# Side-chain changes in a minibinder against a GNAT acetyltransferase

Target, a GNAT-family acetyltransferase from Gammaproteobacteria: MNGTIEISHLREFPQWVKTVAAWHHQEWLRSFRAGGERASREEVGADIREREHNLRAHFDTDPIPATFIAHLPSVAEEARVPVGSVSLVFYQFTKSRKPSEWVTNLFVEPEHRCRGVGQQLLNYIETYAEGHGLAQLRLYTRDKAAYYQKRDWTFTHNGLVQGNAVSVLEKRVGAER

Starting binder, 75 residues: MKIEITAIIPFKPGIYEFKVRLDGKPEKTFEVSKDYDGNPLVLGPEGISQETFIEVAREIQREYGINFNVKPESQ

Predicted structure:
């Protein structure tokens, strides 16, 4: 269950922006576009370019939005291997009173799954949020609510994304400080 | 189930609330927003079943032409 990884802000490794964008694109397709429907090469390219743009925008913001990258260390920097990512973002106001801080795009490369990388990314983002004075995080998931509930995330709402039911979960950070 | 959409309250382009009455009961609020990647996100009120939530989302999509990509009932 253990992998030796380092977690860094993606701004430290800008050469990986396209890789991360492609991960998020493919995970989105796997999760929310089923069946024989195919996106054209042009549609795929446009989605990935938009994701790259959003990821690069994270380089200039503090503390949110931010994207973090898990990578395997190496003595040679060019030999480092990116293996997963997670983002902390602010969703548009759906109500006039409170902004929402959301954990999104948690991804681990298939070959590195079940080795604790996802757990380490979640721990990192929660510690990061607490260190910046954020009180509460939210996420949505189609099929992994039990995974998050084992980590003290609490189901709060049903939601809908791209025609698929999702669970919205919340976790208070910093309450134990 | 009788679904009545009684009001639409806009906040920003693509972000609104729907006030919905279910079987004549007091109104419930359904929020339509976008996640950070621009995907439409519909959030239901607490305490309704997933099945009821999906039914309401389909009705909003059908009646107001807002594309949530909710698949039709299997028929």
């Amino acid at each position: 269950m253990n992998g030796t990884i380092e977690i860094s802000h993606l701004r430290e490794f800008p050469q990986w922006v396209k890789t991360v964008a492609a991960w998020h694109h493919q995970e989105w397709l796997r999760s929310f576009r089923a069946g024989g429907e195919r996106a054209s090469r042009e549609e795929v390219g446009a989605d990935i370019r938009e994701r790259e743009h959003n990821l690069r925008a994270h380089f200039d913001t503090d503390p949110i939005p931010a994207t973090f990258i898990a990578h395997l260390p190496s003595v040679a920097e060019e030999a480092r291997v990116p293996v997963g990512s997670v983002s902390l973002v602010f969703y548009q106001f759906t109500k006039s009173r409170k902004p929402s801080e959301w954990v999104t795009n948690l991804f681990v490369e298939p070959e590195h799954r079940c080795r604790g990388v996802g757990q380490q990314l979640l721990n990192y983002i929660e510690t990061y949020a607490e260190g910046h004075g954020l009180a509460q995080l939210r996420l949505y998931t189609r099929d992994k609510a039990a995974y998050y509930q084992k980590r003290d995330w609490t189901f709060t709402h049903n939601g809908l994304v791209q025609g698929n039911a999702v669970s919205v979960l919340e976790k208070r950070v910093g309450a134990e400080r | 189930m009788k679904i009545e959409i009684t009001a639409i309250i806009p906040f920003k382009p693509g972000i609104y609330e729907f006030k919905v009455r279910l079987d004549g009961k007091p109104e419930k609020t359904f929020e339509v927003s976008k996640d950070y990647d621009g995907n439409p996100l519909v959030l239901g009120p607490e305490g309704i079943s997933q099945e009821t939530f999906i039914e309401v989302a389909r009705e909003i999509q059908r009646e107001y032409g807002i594309n949530f990509n909710v698949k039709p009932e299997s028929q």

The binder's fourth strand and nearby loops pair with the backbone of target residues Asn158 to Gly163, and its helix rests against the same stretch. Its other strands meet the target loop running from Tyr91 to Arg97, while binder residues 35 to 37 reach toward target Tyr140, His58 and Arg51.

All structures and effects on binding here come from computation, not experiment. Each round alters the current lead, the best design so far.

## The fourth strand and nearby loops

Round 1 changes binder Leu43 to Phe, and the model returns greatly impaired binding. The leucine, on the fourth strand, only grazes target Asn158, Gly159 and Val168. The variant cannot be placed reliably on the target, so its contacts are unknown. A rigid ring may be too bulky beside the paired strands. The starting design remains the current lead.

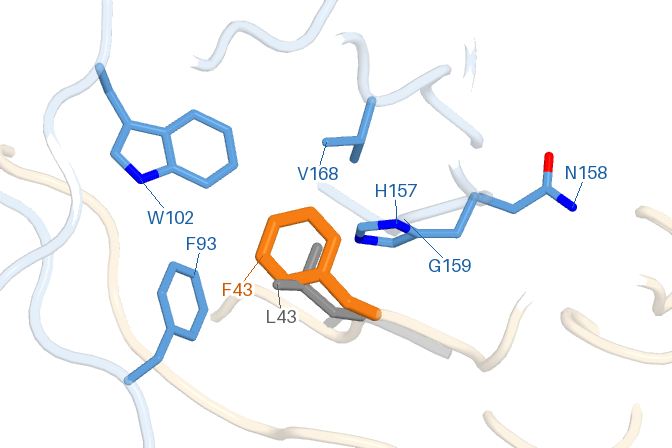
Binder Leu43 to Phe, with the old side chain gray, the new one orange, and target residues including Phe93, Trp102 and Val168 blue. Dashes in these pictures mark polar contacts in a single prediction; a bond that most other predictions lack is treated as absent in the text.

Round 2 changes Ile48 to Glu, which is predicted to leave the binder no better or worse at holding the target. Both residues hydrogen bond to target Asn158 through their backbone, which may be why the side chain matters little. Nearby, binder Gln50 gains a bond to Asn158 as Gly44 loses one. Ile48 stays.

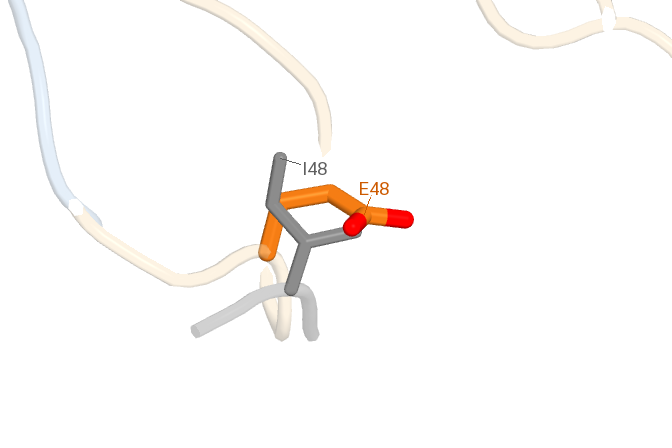
Binder Ile48 to Glu, with no target residue near enough to draw.

When round 3 puts Leu43 to Tyr and Asn69 to His into the binder, predicted affinity falls steeply. Asn69 starts out hydrogen bonded to target Gln162, but the variant yields no trustworthy complex to compare. Round 1 makes the ring at position 43 a suspect, though the two changes cannot be separated. Neither is kept.

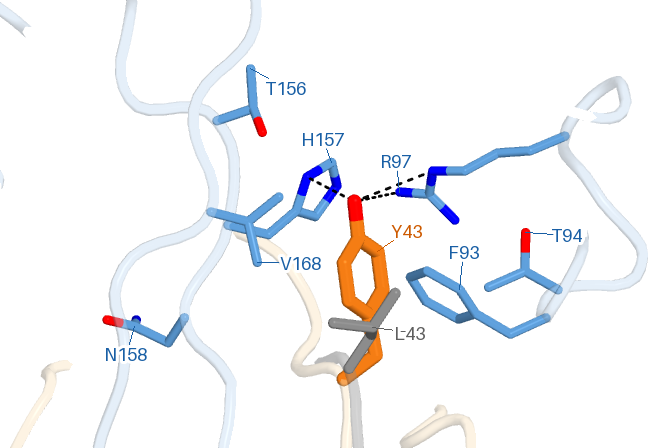
Binder Leu43 to Tyr, shown with target Phe93, Arg97, His157 and Val168.

## Across the sheet and its connecting loops

In round 4, the computed effect of Ile8 to Lys is an increase in binding. Neither residue, on the binder's first strand, keeps steady contact with the target. Elsewhere, binder Ile15 now lies against target Thr94, binder Leu41 meets target Phe93, and binder Glu31 bonds to the backbone of target Lys95. The benefit seems indirect, by a route the contacts do not show. Lys8 joins the current lead.

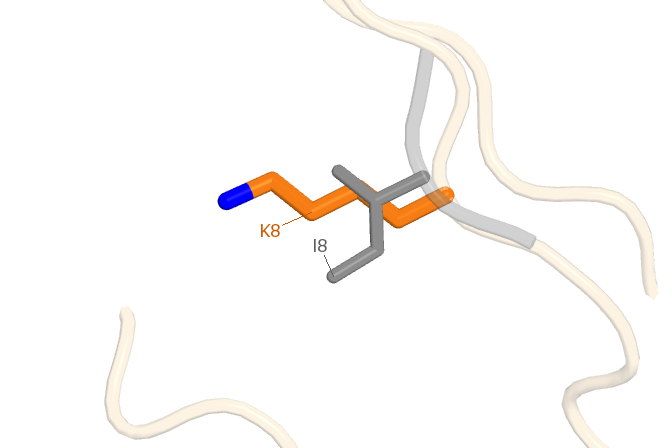
Binder Ile8 to Lys, too far from the target for any of its residues to appear.

The round 5 variant, Tyr36 to Glu, is predicted to bind about as well as the current lead. The tyrosine hydrogen bonds to target His58 and leans on His58 and Val89. Glutamate gives up the packing but keeps the bond, suggesting that a polar group can serve here without a ring. Tyr36 is retained.

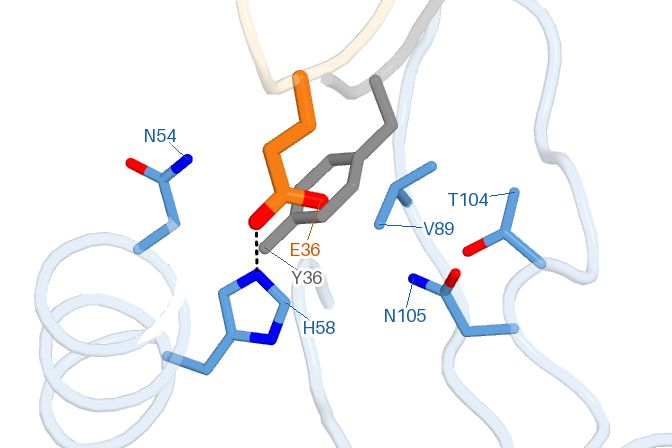
Binder Tyr36 to Glu, with target His58, Val89 and Asn105.

For Gly44 to Ala, in round 6, the model reports improved binding. The backbone hydrogen bond to target Asn158 persists. Binder Gln50 now contacts that residue and bonds to the backbone of target Gly159, although binder Val42 and Val70 lose touch with target Leu160. Alanine is less flexible than glycine and may steady the loop in its pairing shape. Ala44 is carried forward.

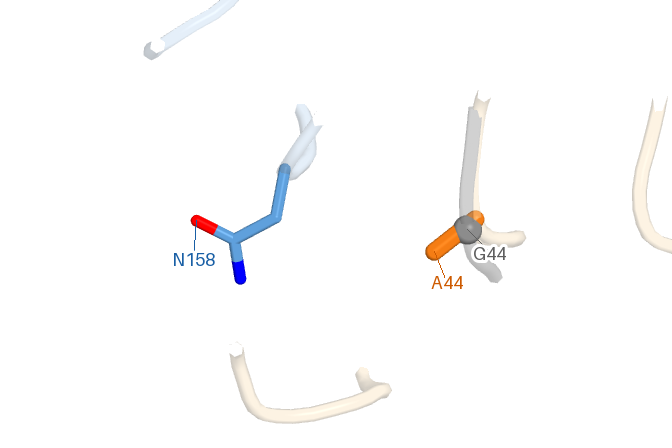
Binder Gly44 to Ala beside target Asn158.

Round 7 changes Asn69 to Gly, and according to the prediction the binder's hold is about the same. Asparagine lies against target Gln162 and hydrogen bonds to it, whereas glycine only brushes Gln162 and Gly163. Either that bond is worth little, or renewed contact between binder Val70 and target Leu160 offsets its loss. Asn69 stays.

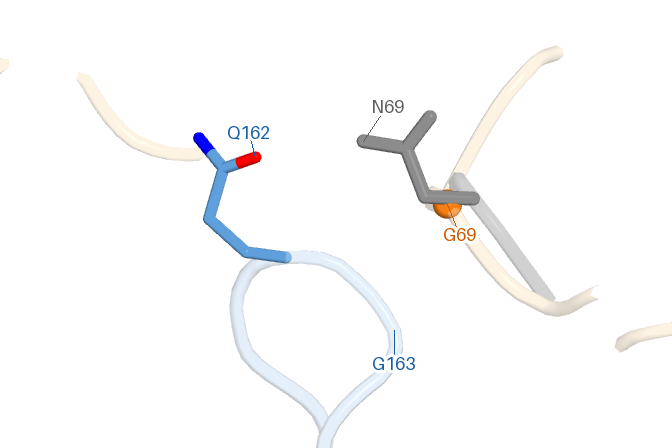
Binder Asn69 to Gly, with target Gln162 and Gly163.

## The target's aromatic patch

With Leu41 changed to Lys in round 8, expected affinity drops sharply. This fourth-strand leucine sits among the rings of target Tyr91, Trp102 and Tyr140, and the lysine variant has no dependable bound structure. Burying a charge in such nonpolar surroundings is probably costly. The current lead keeps Leu41.

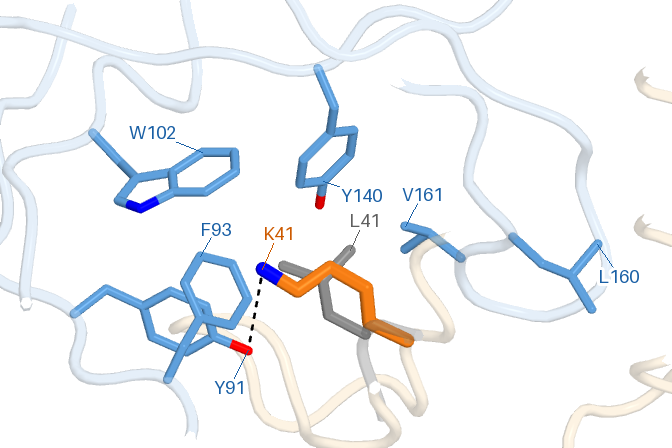
Binder Leu41 to Lys among target Tyr91, Phe93, Trp102 and Tyr140.

Round 9 tries Leu43 to Phe with Lys8 and Ala44 in place, and the computed result is a large decrease in binding. Leucine here touches target Phe93. The ring also reaches target Trp102, His157 and Val168, while binder Gln50 loses its bond to target Gly159. Extra contacts need not mean a better fit, and crowding would be consistent with every aromatic variant at this position. Leu43 remains.

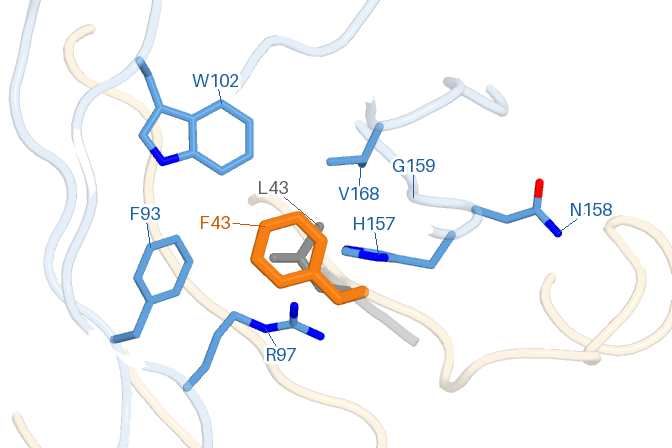
Binder Leu43 to Phe, with target Phe93, Trp102, His157 and Val168.

## The binder's acidic side chains

Round 10 changes Asp37 to Glu, and modelled binding is impaired. Both residues form a salt bridge with target Arg51, and glutamate adds a hydrogen bond to target Asn105, so the contacts do not explain the loss. The longer chain may cost more to hold still. Asp37 is kept.

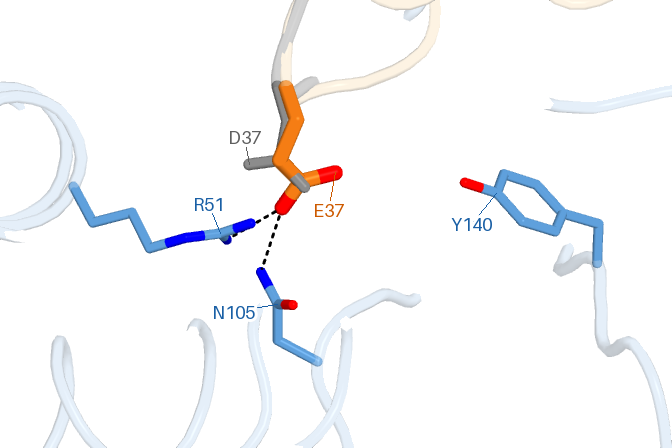
Binder Asp37 to Glu, with target Arg51, Asn105 and Tyr140.

Round 11 combines Glu31 to Thr with Asp35 to Leu, and the binder is predicted to hold the target far less well. Both third-strand positions keep their packing, 31 against target Phe93 and 35 against target Tyr91 and Tyr140. However, their respective hydrogen bonds to target Thr94 and Tyr140 vanish, along with two negative charges. Either change or both could be responsible, and neither is adopted.

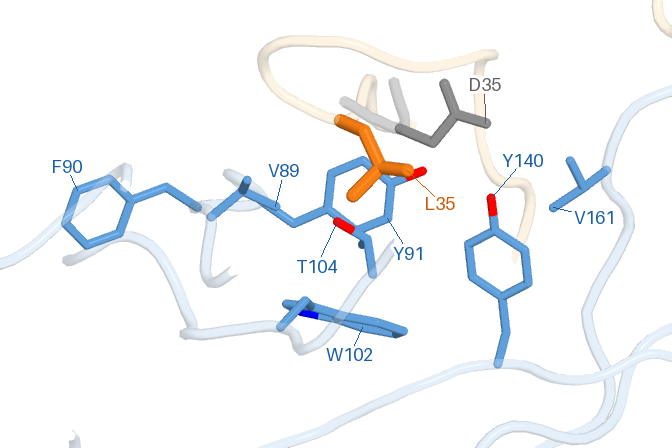
Binder Asp35 to Leu, with target Tyr91, Trp102 and Tyr140.

When round 12 changes Glu17 to Gln, predicted affinity falls a long way. On the binder's second strand, both side chains touch target Thr94 and hydrogen bond to it. Their shapes are nearly alike, so the lost charge is a plausible cause, given Lys95 and Arg97 in that target loop. Binder Gln50 also loses its bond to target Gly159. Glu17 stays.

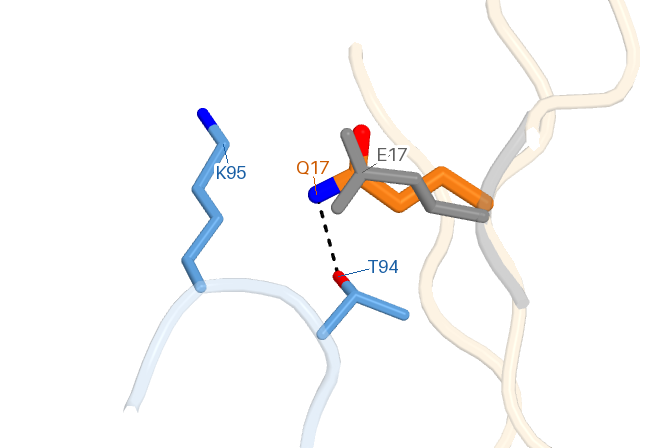
Binder Glu17 to Gln beside target Thr94 and Lys95.

## The helix, the loops and the paired backbone

Round 13 changes Phe53 to Leu and Phe68 to Leu, giving an increase in computed binding. In the helix, Leu53 covers target Asn158, Gly159 and Leu160 as the ring does, and position 68 keeps its backbone bond to target Gly163. Binder Asp37 and Asn39 gain hydrogen bonds to target Asn105 and Trp28 respectively, while binder Ser33 loses one to target Gln92. Smaller side chains may let the binder settle differently, though neither change can be credited alone. Both enter the current lead.

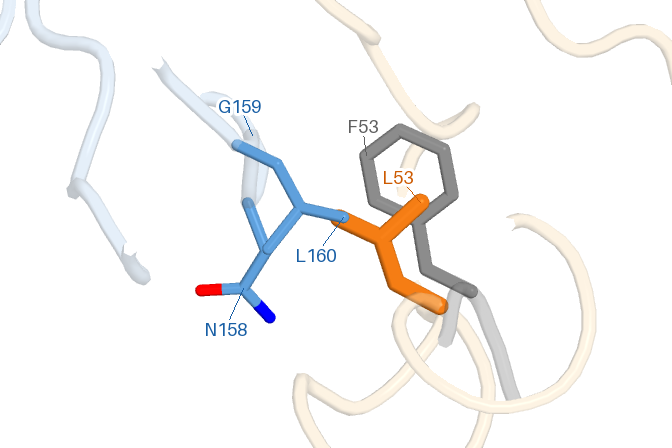
Binder Phe53 to Leu, with target Asn158, Gly159 and Leu160.

The Tyr36 to His variant of round 14 is expected to bind about the same. Histidine leaves target His58 and Val89 and instead hydrogen bonds to target Tyr91, Thr104 and Asn105, while binder Asp37 loses its bond to Asn105. Taken with round 5, this suggests that several polar arrangements serve equally. Tyr36 remains.

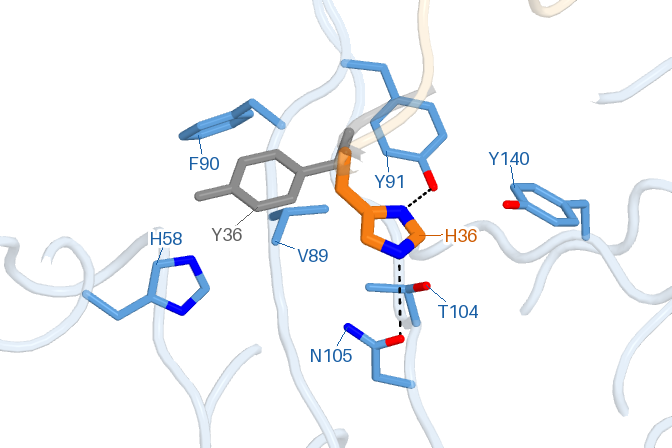
Binder Tyr36 to His, with target His58, Tyr91, Thr104 and Asn105.

For Pro40 to Ser, in round 15, the model shows essentially unaltered binding. Serine preserves the backbone pairing with target Gln162 and replaces proline's packing with further hydrogen bonds to that residue, but binder Asn39 loses its own bond there. The new bonds may merely replace ones made with water. Pro40 is retained.

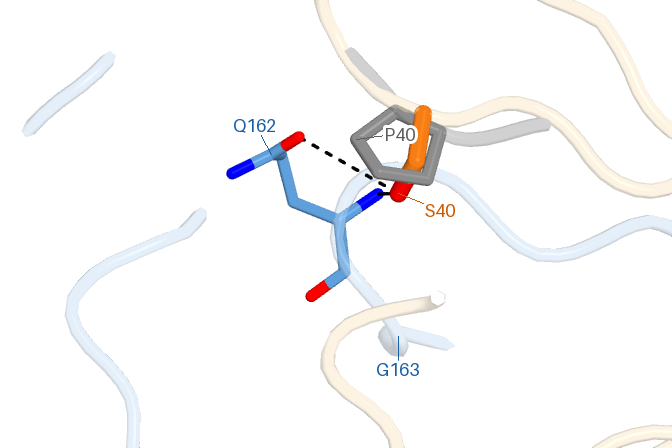
Binder Pro40 to Ser beside target Gln162 and Gly163.

Round 16 changes Ala44 to Met, which is predicted to weaken the binder's hold. Methionine rests against target Asn158, but the backbone hydrogen bond that both glycine and alanine make there is gone. A methyl group seems to fit, whereas a long side chain may push the backbones apart. Ala44 stays.

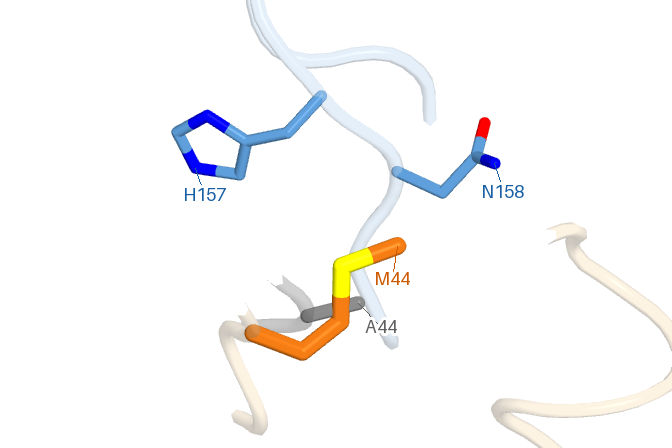
Binder Ala44 to Met, with target His157 and Asn158.

## The whole interface

The best design is the one from round 13, predicted to bind far better than the start, and its modelled interface is confident. It carries Ile8 to Lys, Gly44 to Ala, Phe53 to Leu and Phe68 to Leu.

Final binder: MKIEITAKIPFKPGIYEFKVRLDGKPEKTFEVSKDYDGNPLVLAPEGISQETLIEVAREIQREYGINLNVKPESQ

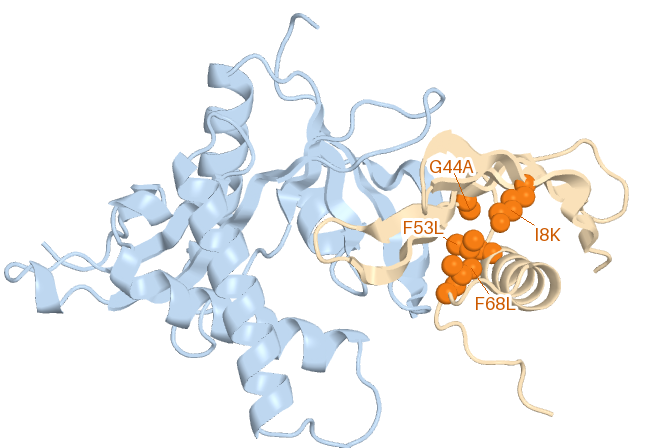
The final complex, with the target pale blue, the binder pale orange, and side chains that differ from the start as orange spheres.

The predictions favor a binder that pairs its backbone with target Asn158 to Gly163 through positions 40, 42, 44 and 68, with modest side chains close by. Alanine is preferred at 44 over glycine or methionine. Leucines at 41 and 43 suit the aromatic patch around target Tyr91 and Phe93, where lysine at 41 and rings at 43 are best avoided. Leucines at 53 and 68 are favored as a pair, as is Lys8 away from the interface.

On the polar side, the predictions favor glutamate at 17 beside target Thr94 and the shorter acid, aspartate, at 37 facing target Arg51. They also argue against removing the acids at 31 and 35 together. Binder positions 36, 40, 48 and 69 each tolerate the single changes tried there, with no predicted gain.